Side-chain swaps in a minibinder against shikimate kinase

The target is shikimate kinase, an enzyme of the pathway that supplies aromatic amino acids. Its sequence: MSLDTPLILIGPAATGKTTLGQIVAASLSVPFVDIDEIAEPYYEESGWNLEKLSHRSSIVGRVAAEREWEAARAHAVCRVLDDHPDAVIALGAGHTSYKNEHHLQRVRTALKDAPCVLLVLPSADRSEALSTLRNRSLVSKGTYWISSGHDFLAEWLDDQGTRGLATATLITGSESPETTAKRIVTMLQRTDS

The site comprises a serine-rich helical stretch and a second segment where a helix gives way to a loop. The starting design is a helical minibinder of 80 residues: MTAAEKLELILKAAGGTEEQKALFLLNFIFGAPVKAENAIAVQQIEDRVEKELFKYSEEERVEIWKAKKELAKEIKRERQ

In silico complex, binder last:
Amino acid sequence: MSLDTPLILIGPAATGKTTLGQIVAASLSVPFVDIDEIAEPYYEESGWNLEKLSHRSSIVGRVAAEREWEAARAHAVCRVLDDHPDAVIALGAGHTSYKNEHHLQRVRTALKDAPCVLLVLPSADRSEALSTLRNRSLVSKGTYWISSGHDFLAEWLDDQGTRGLATATLITGSESPETTAKRIVTMLQRTDS
Amino acid sequence: MTAAEKLELILKAAGGTEEQKALFLLNFIFGAPVKAENAIAVQQIEDRVEKELFKYSEEERVEIWKAKKELAKEIKRERQ
């Protein structure tokens, strides 16, 4: 099956993927899908839902529970690509980050024909990127993404699996979302030629 | 001590206002969204609850989870 999706956005939480995806999709006159808004039915196909996650978190702790449902997250990636082949798609940080190589390979296979998988980061400097994303997460979502001493934000930022899925990396810096989205659209039109 | 009584001790130790604890439970059990103004407090409650919870055995943690679920259902009904 060929993928007609013009753009798949990946990266850690708080990079602005949803906002950028919305603007780019509107500019291209295609649908926009944020996997985090529509994935619950997909997780249920794998025997997972929020109730099970809360149950497992209470039993084994949040970090261990996050490892237990990697297959459900990988399945959701496959399903959103199947259901929305023409959309700009934003994937969550956990949809490209796996400890089990089998699940990463499943996602790699699902993305192999996508023309653009764009890793969005605020800075090329790791320390600056982490600081920026942590501050944005605290201000906008009230979380620093640390649970029981485990730093999920750093995990996502450092994740080599996620980086290996990207066809390109976009550094947003201090640009407005509108300016960044224009750069994305220009980049997509250049690769068409 | 019952699972409900253990949960009461855990929530007392986690701190926060009664409203923030309610928001934690609704978010934790049902995924109810938390507005930015409460998000830090709810995250802190979640972290402290997890810390306190691991003072109990695995079997006790299962029963405490059931108590969290029942309390969250009660809160949801009261807010309808």

None of these binders has been made or assayed, and all structures and outcomes are computed. Each candidate is built on and compared with the baseline, the best design so far. Residues belong to the binder unless assigned to the target.

1. If the binder takes phenylalanine in place of Leu53 and methionine in place of Phe54, its complex is predicted to form far less readily. In the baseline, these helix 3 neighbours cover one patch, Leu53 against target Ser58 and Phe54 against target Ile59, Val60 and Gly61. The candidate cannot be placed reliably on the target, so its contacts are unknown and neither swap can yet be singled out.

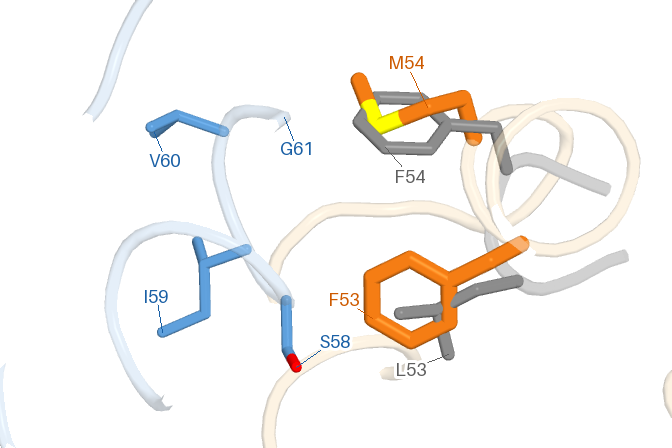
Phenylalanine in place of Leu53 and methionine in place of Phe54 near target Ser58 to Gly61, with old side chains gray, new ones orange and target residues blue. Throughout, dashed lines are the polar contacts of just the one model drawn; only those that persist from model to model count as bonds in the text.

2. The candidate with threonine in place of Gln43 and leucine in place of Lys68 may well bind far less tightly than the baseline, by prediction. Gln43 in helix 3 hydrogen-bonds to target Thr143, and Lys68 in helix 4 to target Ser58. Threonine has less reach and leucine has no polar tip, but without a dependable model of the complex the cause stays open.

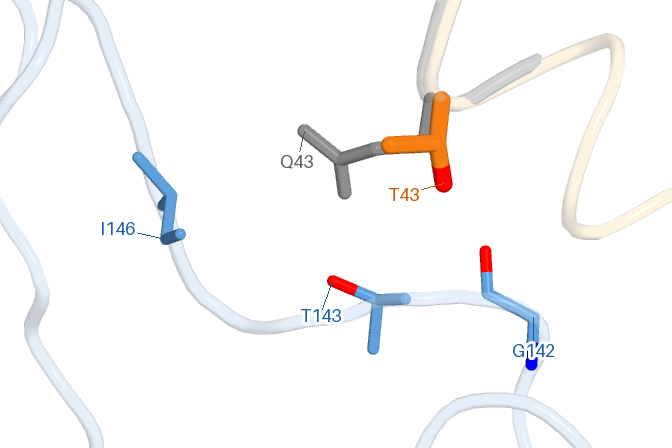
Threonine in place of Gln43, overlaid on the earlier design's pose, near target Gly142, Thr143 and Ile146.

3. With only methionine in place of Phe54, predicted binding rises sharply. Methionine rests on target Val60, where the ring also reaches target Ile59 and Gly61, and binder Glu50 now settles against that glycine. Hydrogen bonds from Gln43 to target Thr143 and from Arg61 to the backbone of target Ser58 disappear. A flexible nonpolar chain may suit this helix end better than a rigid ring. The swap enters the baseline, and suspicion for candidate 1 shifts to Phe53.

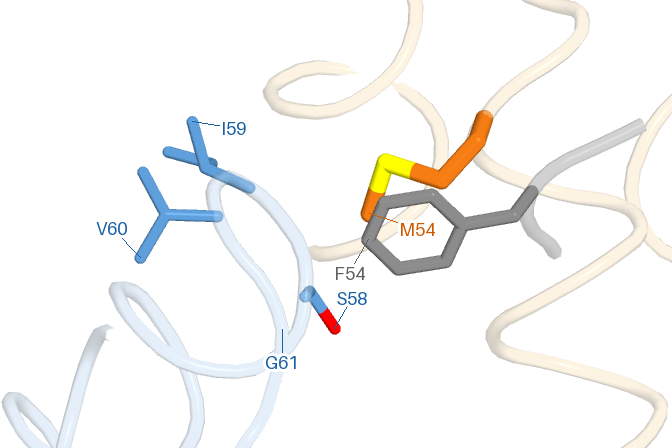
Methionine in place of Phe54, near target Ser58, Ile59, Val60 and Gly61.

4. Carrying glutamate in place of both Ile40 and Arg48 in helix 3, the modelled complex appears far less stable than the baseline. Position 40 still lies against target Tyr144, position 48 has no lasting target contact either way, and Ala36 loses touch with target Val139. A carboxylate may be a poorer partner for the aromatic ring than isoleucine, although the overall shift toward negative charge could also matter.

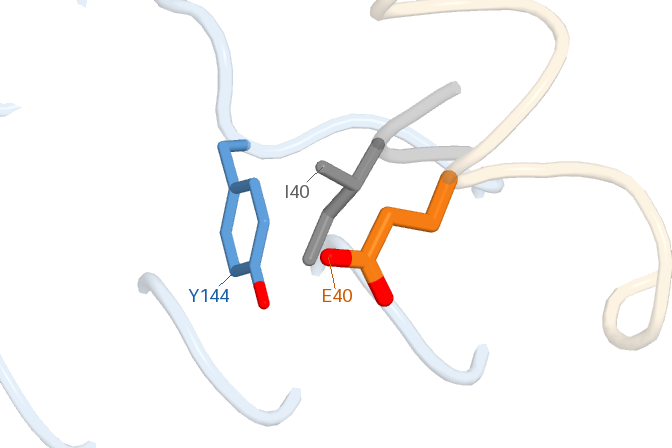
Glutamate in place of Ile40, near target Tyr144.

5. Put simply, asparagine in place of Ala36 with serine in place of Met54 is expected to make this binder stick far less tightly. Asn36, in helix 3, keeps the contact with target Val139 and adds a hydrogen bond to its backbone, whereas Ser54 no longer reaches target Val60. Losing that nonpolar contact is the likelier cause, though the swaps are not separated.

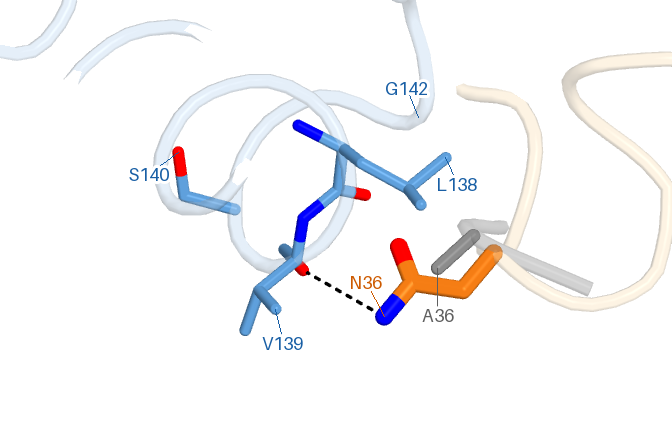
Asparagine in place of Ala36, near target Leu138, Val139, Ser140 and Gly142.

6. The swaps are isoleucine in place of Phe28 and alanine in place of Asp47. Predicted affinity: much worsened. In the baseline, Phe28 of helix 2 lies across target Ser54 and Ser57, and Asp47 of helix 3 hydrogen-bonds to the backbone of target Ser148. Isoleucine lacks the flat ring and alanine cannot make that side-chain bond. Either loss might explain why no convincing bound arrangement emerges.

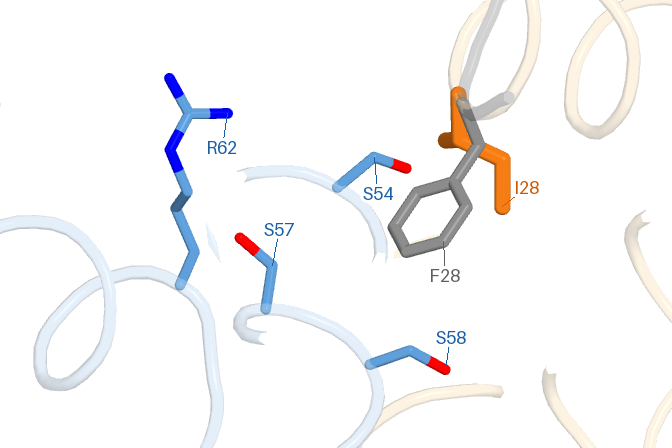
Isoleucine in place of Phe28, near target Ser54, Ser57, Ser58 and Arg62.

7. If the binder takes histidine in place of Val62 and methionine in place of Lys68, both in helix 4, its complex is predicted to form more readily. Val62 leans on target Ile59, whereas His62 lies against target His55 and hydrogen-bonds to it. Met68 gives up lysine's hydrogen bond to target Ser58 and only grazes that residue. The histidine pairing plausibly helps, but neither swap is isolated. Both join the baseline.

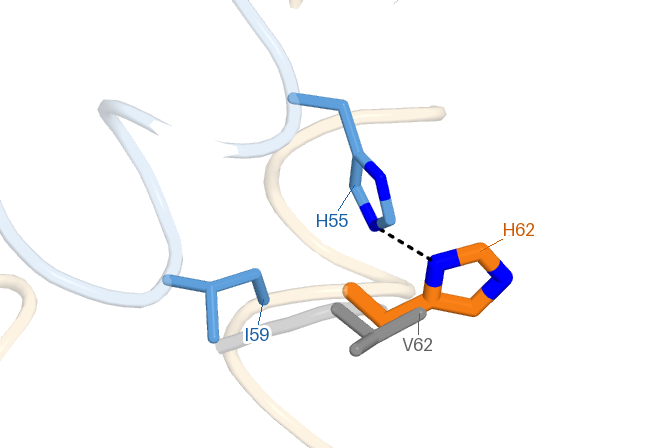
Histidine in place of Val62, near target His55 and Ile59.

8. The candidate with isoleucine in place of Leu53 and glycine in place of Met54 may well bind far less tightly than the baseline, as computed. The original pair contacts target Ser58 and Val60, while the candidate finds no trustworthy placement. Glycine removes the side chain and isoleucine branches close to the backbone, so both packing and the stability of helix 3 could suffer.

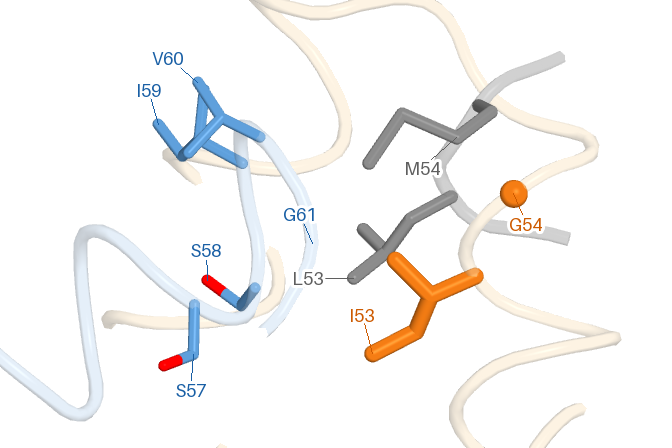
Isoleucine in place of Leu53 and glycine in place of Met54, near target Ser57 to Gly61.

9. With threonine in place of Trp65, predicted binding falls steeply. This helix 4 tryptophan spans target Glu51, Ser54, His55 and Ser58 and hydrogen-bonds to target Ser54. With threonine, the binder's position on the target becomes uncertain. The single swap suggests that the broad indole is an anchor, covering successive turns of the target helix as a small side chain cannot.

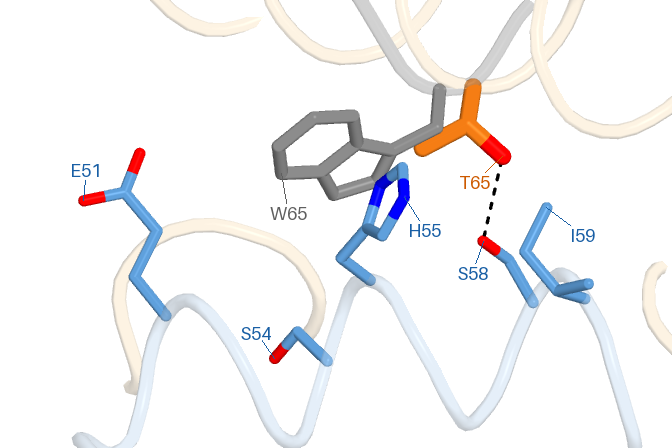
Threonine in place of Trp65, near target Glu51, Ser54, His55 and Ser58.

10. Carrying threonine in place of Asp47 and asparagine in place of Trp65, the modelled complex appears far less stable than the baseline. The swaps remove the carboxylate bonded to target Ser148 and the ring covering the target helix, and no reliable structure results. Given candidate 9, losing the indole is probably enough, even though asparagine can also donate a hydrogen bond.

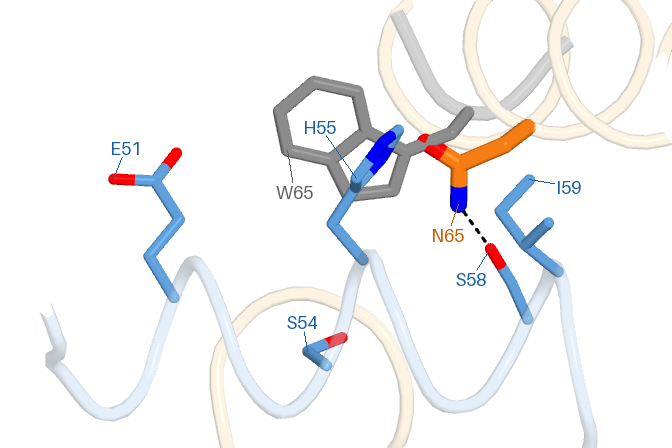
Asparagine in place of Trp65, near target Glu51, Ser54, His55 and Ser58.

11. In short, glutamate in place of both Lys35 and His62 is expected to leave the binder sticking about as before. Loop position 35 only brushes target Gly142 with either charge. Glu62 keeps the hydrogen bond and packing with target His55 and also touches target Ile59. Position 62 may therefore need a partner for that target histidine more than a particular ring. The baseline is unchanged.

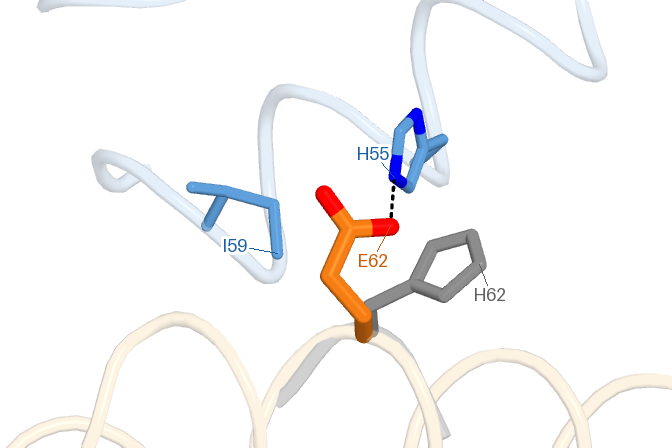
Glutamate in place of His62, near target His55 and Ile59.

12. The swap is glutamate in place of Asp47. Predicted affinity: worsened. Aspartate's hydrogen bond to the backbone of target Ser148 gives way to glancing contacts with target Ile146, Ser147 and Ser148. Gln43 also parts from target Ile146, and Met54 from target Val60. Since the charge is the same, the extra methylene probably carries the carboxylate past its bonding position.

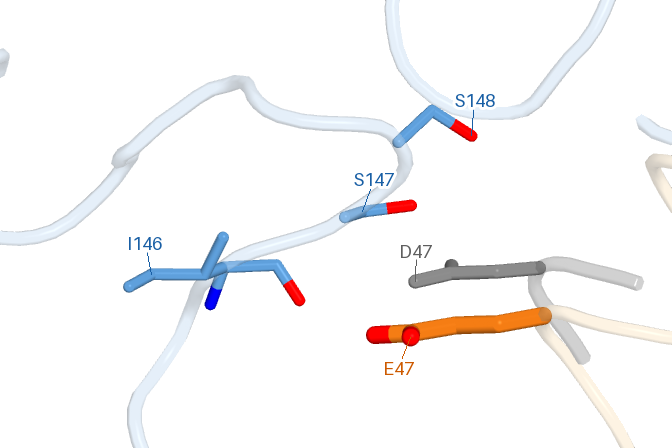
Glutamate in place of Asp47, near target Ile146, Ser147 and Ser148.

13. If the binder takes tyrosine in place of Phe28, its complex is predicted to form about as readily. The ring's contacts shift from target Ser54 and Ser57 to target Ser57 and Ser58, with hydrogen bonds to Ser57 and the Ser58 backbone. Binder Glu50 trades its hydrogen bond to target Ser148 for one to target Ser57. The new bonds may merely offset the lost contacts and the cost of burying a hydroxyl. Phe28 stays.

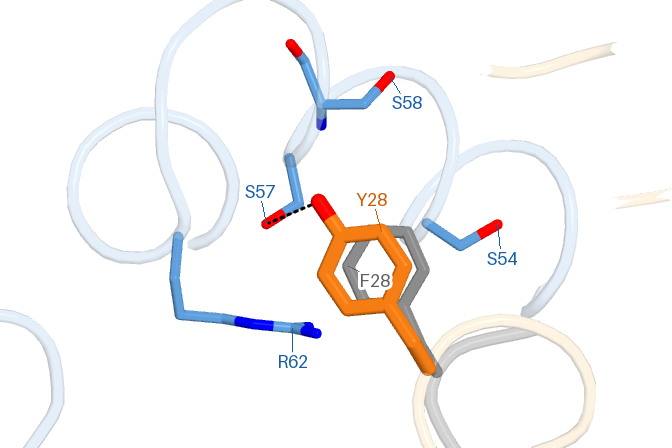
Tyrosine in place of Phe28, near target Ser54, Ser57, Ser58 and Arg62.

14. Taken alone, methionine in place of Ala36 may well give predicted binding about as tight as the baseline's. Alanine skims target Leu138, Val139 and Gly142, while methionine sits firmly against the first two. The added nonpolar contact brings no clear gain, for reasons the contacts do not reveal, and the swap is not kept.

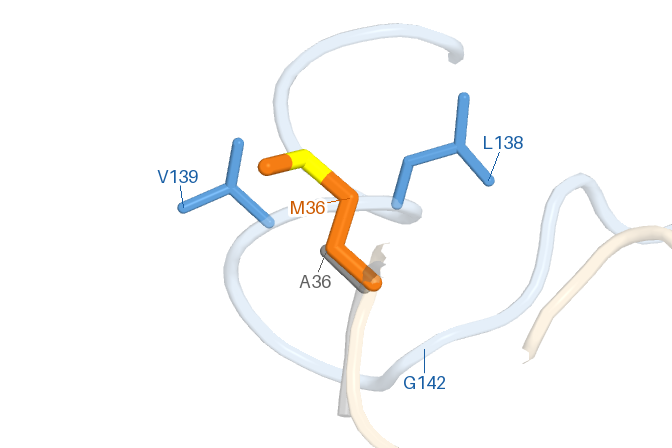
Methionine in place of Ala36, near target Leu138, Val139 and Gly142.

15. With threonine in place of Phe30 and valine in place of Ala39, predicted binding stays roughly level. Position 30 in helix 2 has only marginal contact with target Leu50 in either form. In helix 3, Val39 extends alanine's contact with target Gly142 to target Leu138, Thr143 and Tyr144. Both swaps seem tolerated, although opposing effects could cancel. Neither is carried forward.

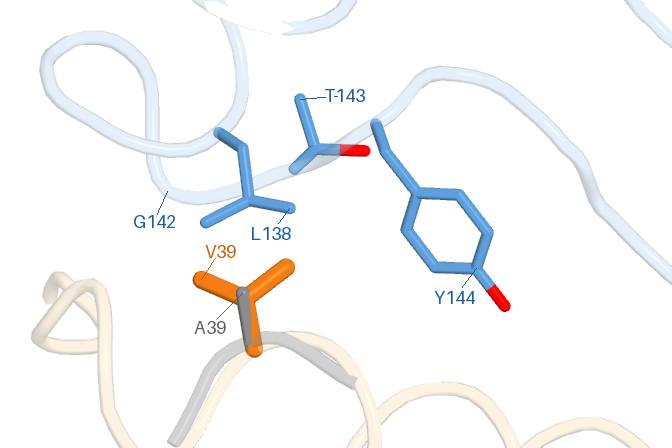
Valine in place of Ala39, near target Leu138, Gly142, Thr143 and Tyr144.

16. Carrying phenylalanine in place of Ala36 and glycine in place of Leu53, the computed complex appears far less stable than the baseline. Ala36 lies lightly against the target around Val139 and Leu53 rests on target Ser58, but the candidate's contacts cannot be assigned with confidence. Because position 36 accepts methionine, loss of leucine is the stronger suspect, though crowding by the ring remains possible.

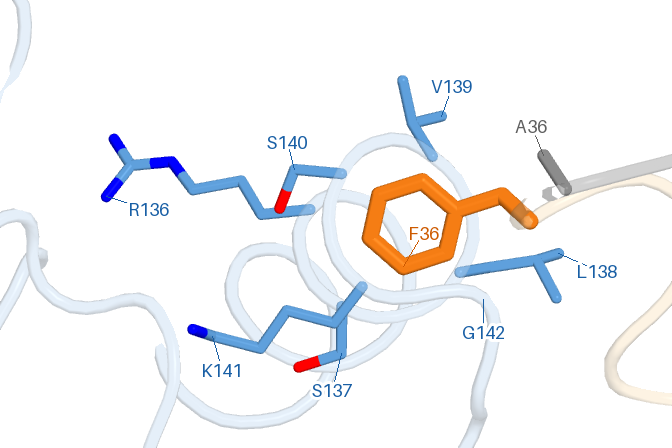
Phenylalanine in place of Ala36, overlaid on the earlier design's pose, near target Arg136 to Gly142.

17. Put simply, histidine in place of Ala39 is expected to make the binder stick less tightly. Histidine keeps the contact with target Gly142, lies against target Lys141 and hydrogen-bonds to its backbone. However, Gln43 loses its packing with target Tyr144 and Ile146. The bulkier ring may hold helix 3 away from this loop, costing more than the new bond returns.

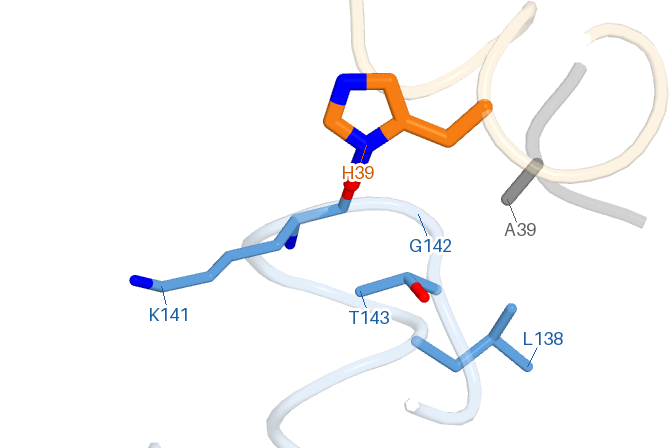
Histidine in place of Ala39, near target Leu138, Lys141, Gly142 and Thr143.

18. The swap is arginine in place of Glu46. Predicted affinity: much worsened. Glu46 in helix 3 forms a salt bridge with target Arg62, and the swap puts two positive charges side by side. Gln43 gains a hydrogen bond to the backbone of target Ile146 but leaves target Tyr144. Turning attraction into repulsion most likely accounts for the drop.

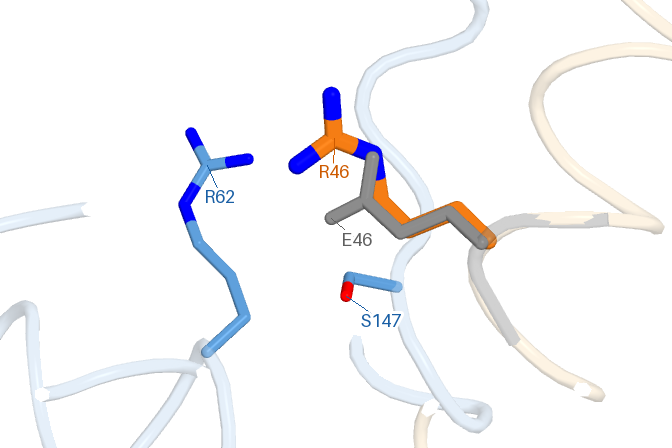
Arginine in place of Glu46, near target Arg62 and Ser147.

The best design overall is candidate 7, with methionine in place of Phe54, histidine in place of Val62 and methionine in place of Lys68. It is predicted to bind far better than the starting design, and its interface is modelled with confidence. Its sequence: MTAAEKLELILKAAGGTEEQKALFLLNFIFGAPVKAENAIAVQQIEDRVEKELMKYSEEERHEIWKAMKELAKEIKRERQ

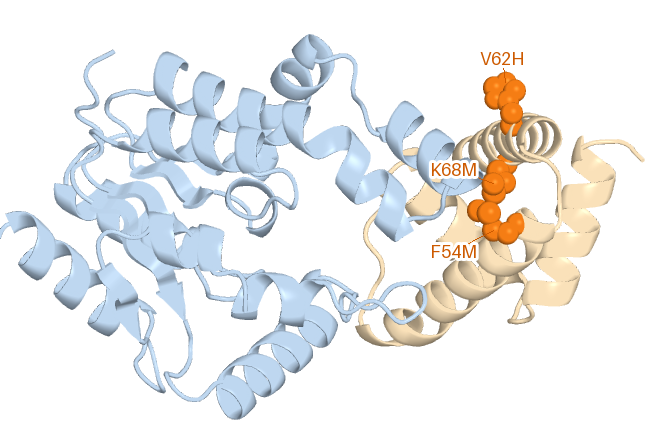
The whole final complex, with the target pale blue, the binder pale orange and the changed side chains Met54, His62 and Met68 as orange spheres.

Along the target's serine-rich helix, the predictions favor broad side chains, most clearly tryptophan at binder position 65. An aromatic ring suits position 28, with phenylalanine and tyrosine about equal. Methionine is preferred to phenylalanine at 54, against target Val60. Leucine appears safest at 53, and position 62 suits a hydrogen-bonding partner for target His55, either histidine or glutamate, though both readings rest on paired swaps. Glu58 and Arg61 against target Ile59, and the salt bridge from Lys69 to target Glu51, complete this face but are never varied.

Across the rest of the site, the predictions favor a negative charge at 46 facing target Arg62, the short reach of aspartate at 47 for the backbone of target Ser148, a small residue at 39 and, less certainly, a nonpolar one at 40 against target Tyr144. They disfavor a positive charge at 46, a longer acid at 47, histidine at 39, small replacements for Trp65 and, probably, stripping the side chains from 53 or 54. Extra contacts, as at 28 and 36, do not by themselves improve predicted binding.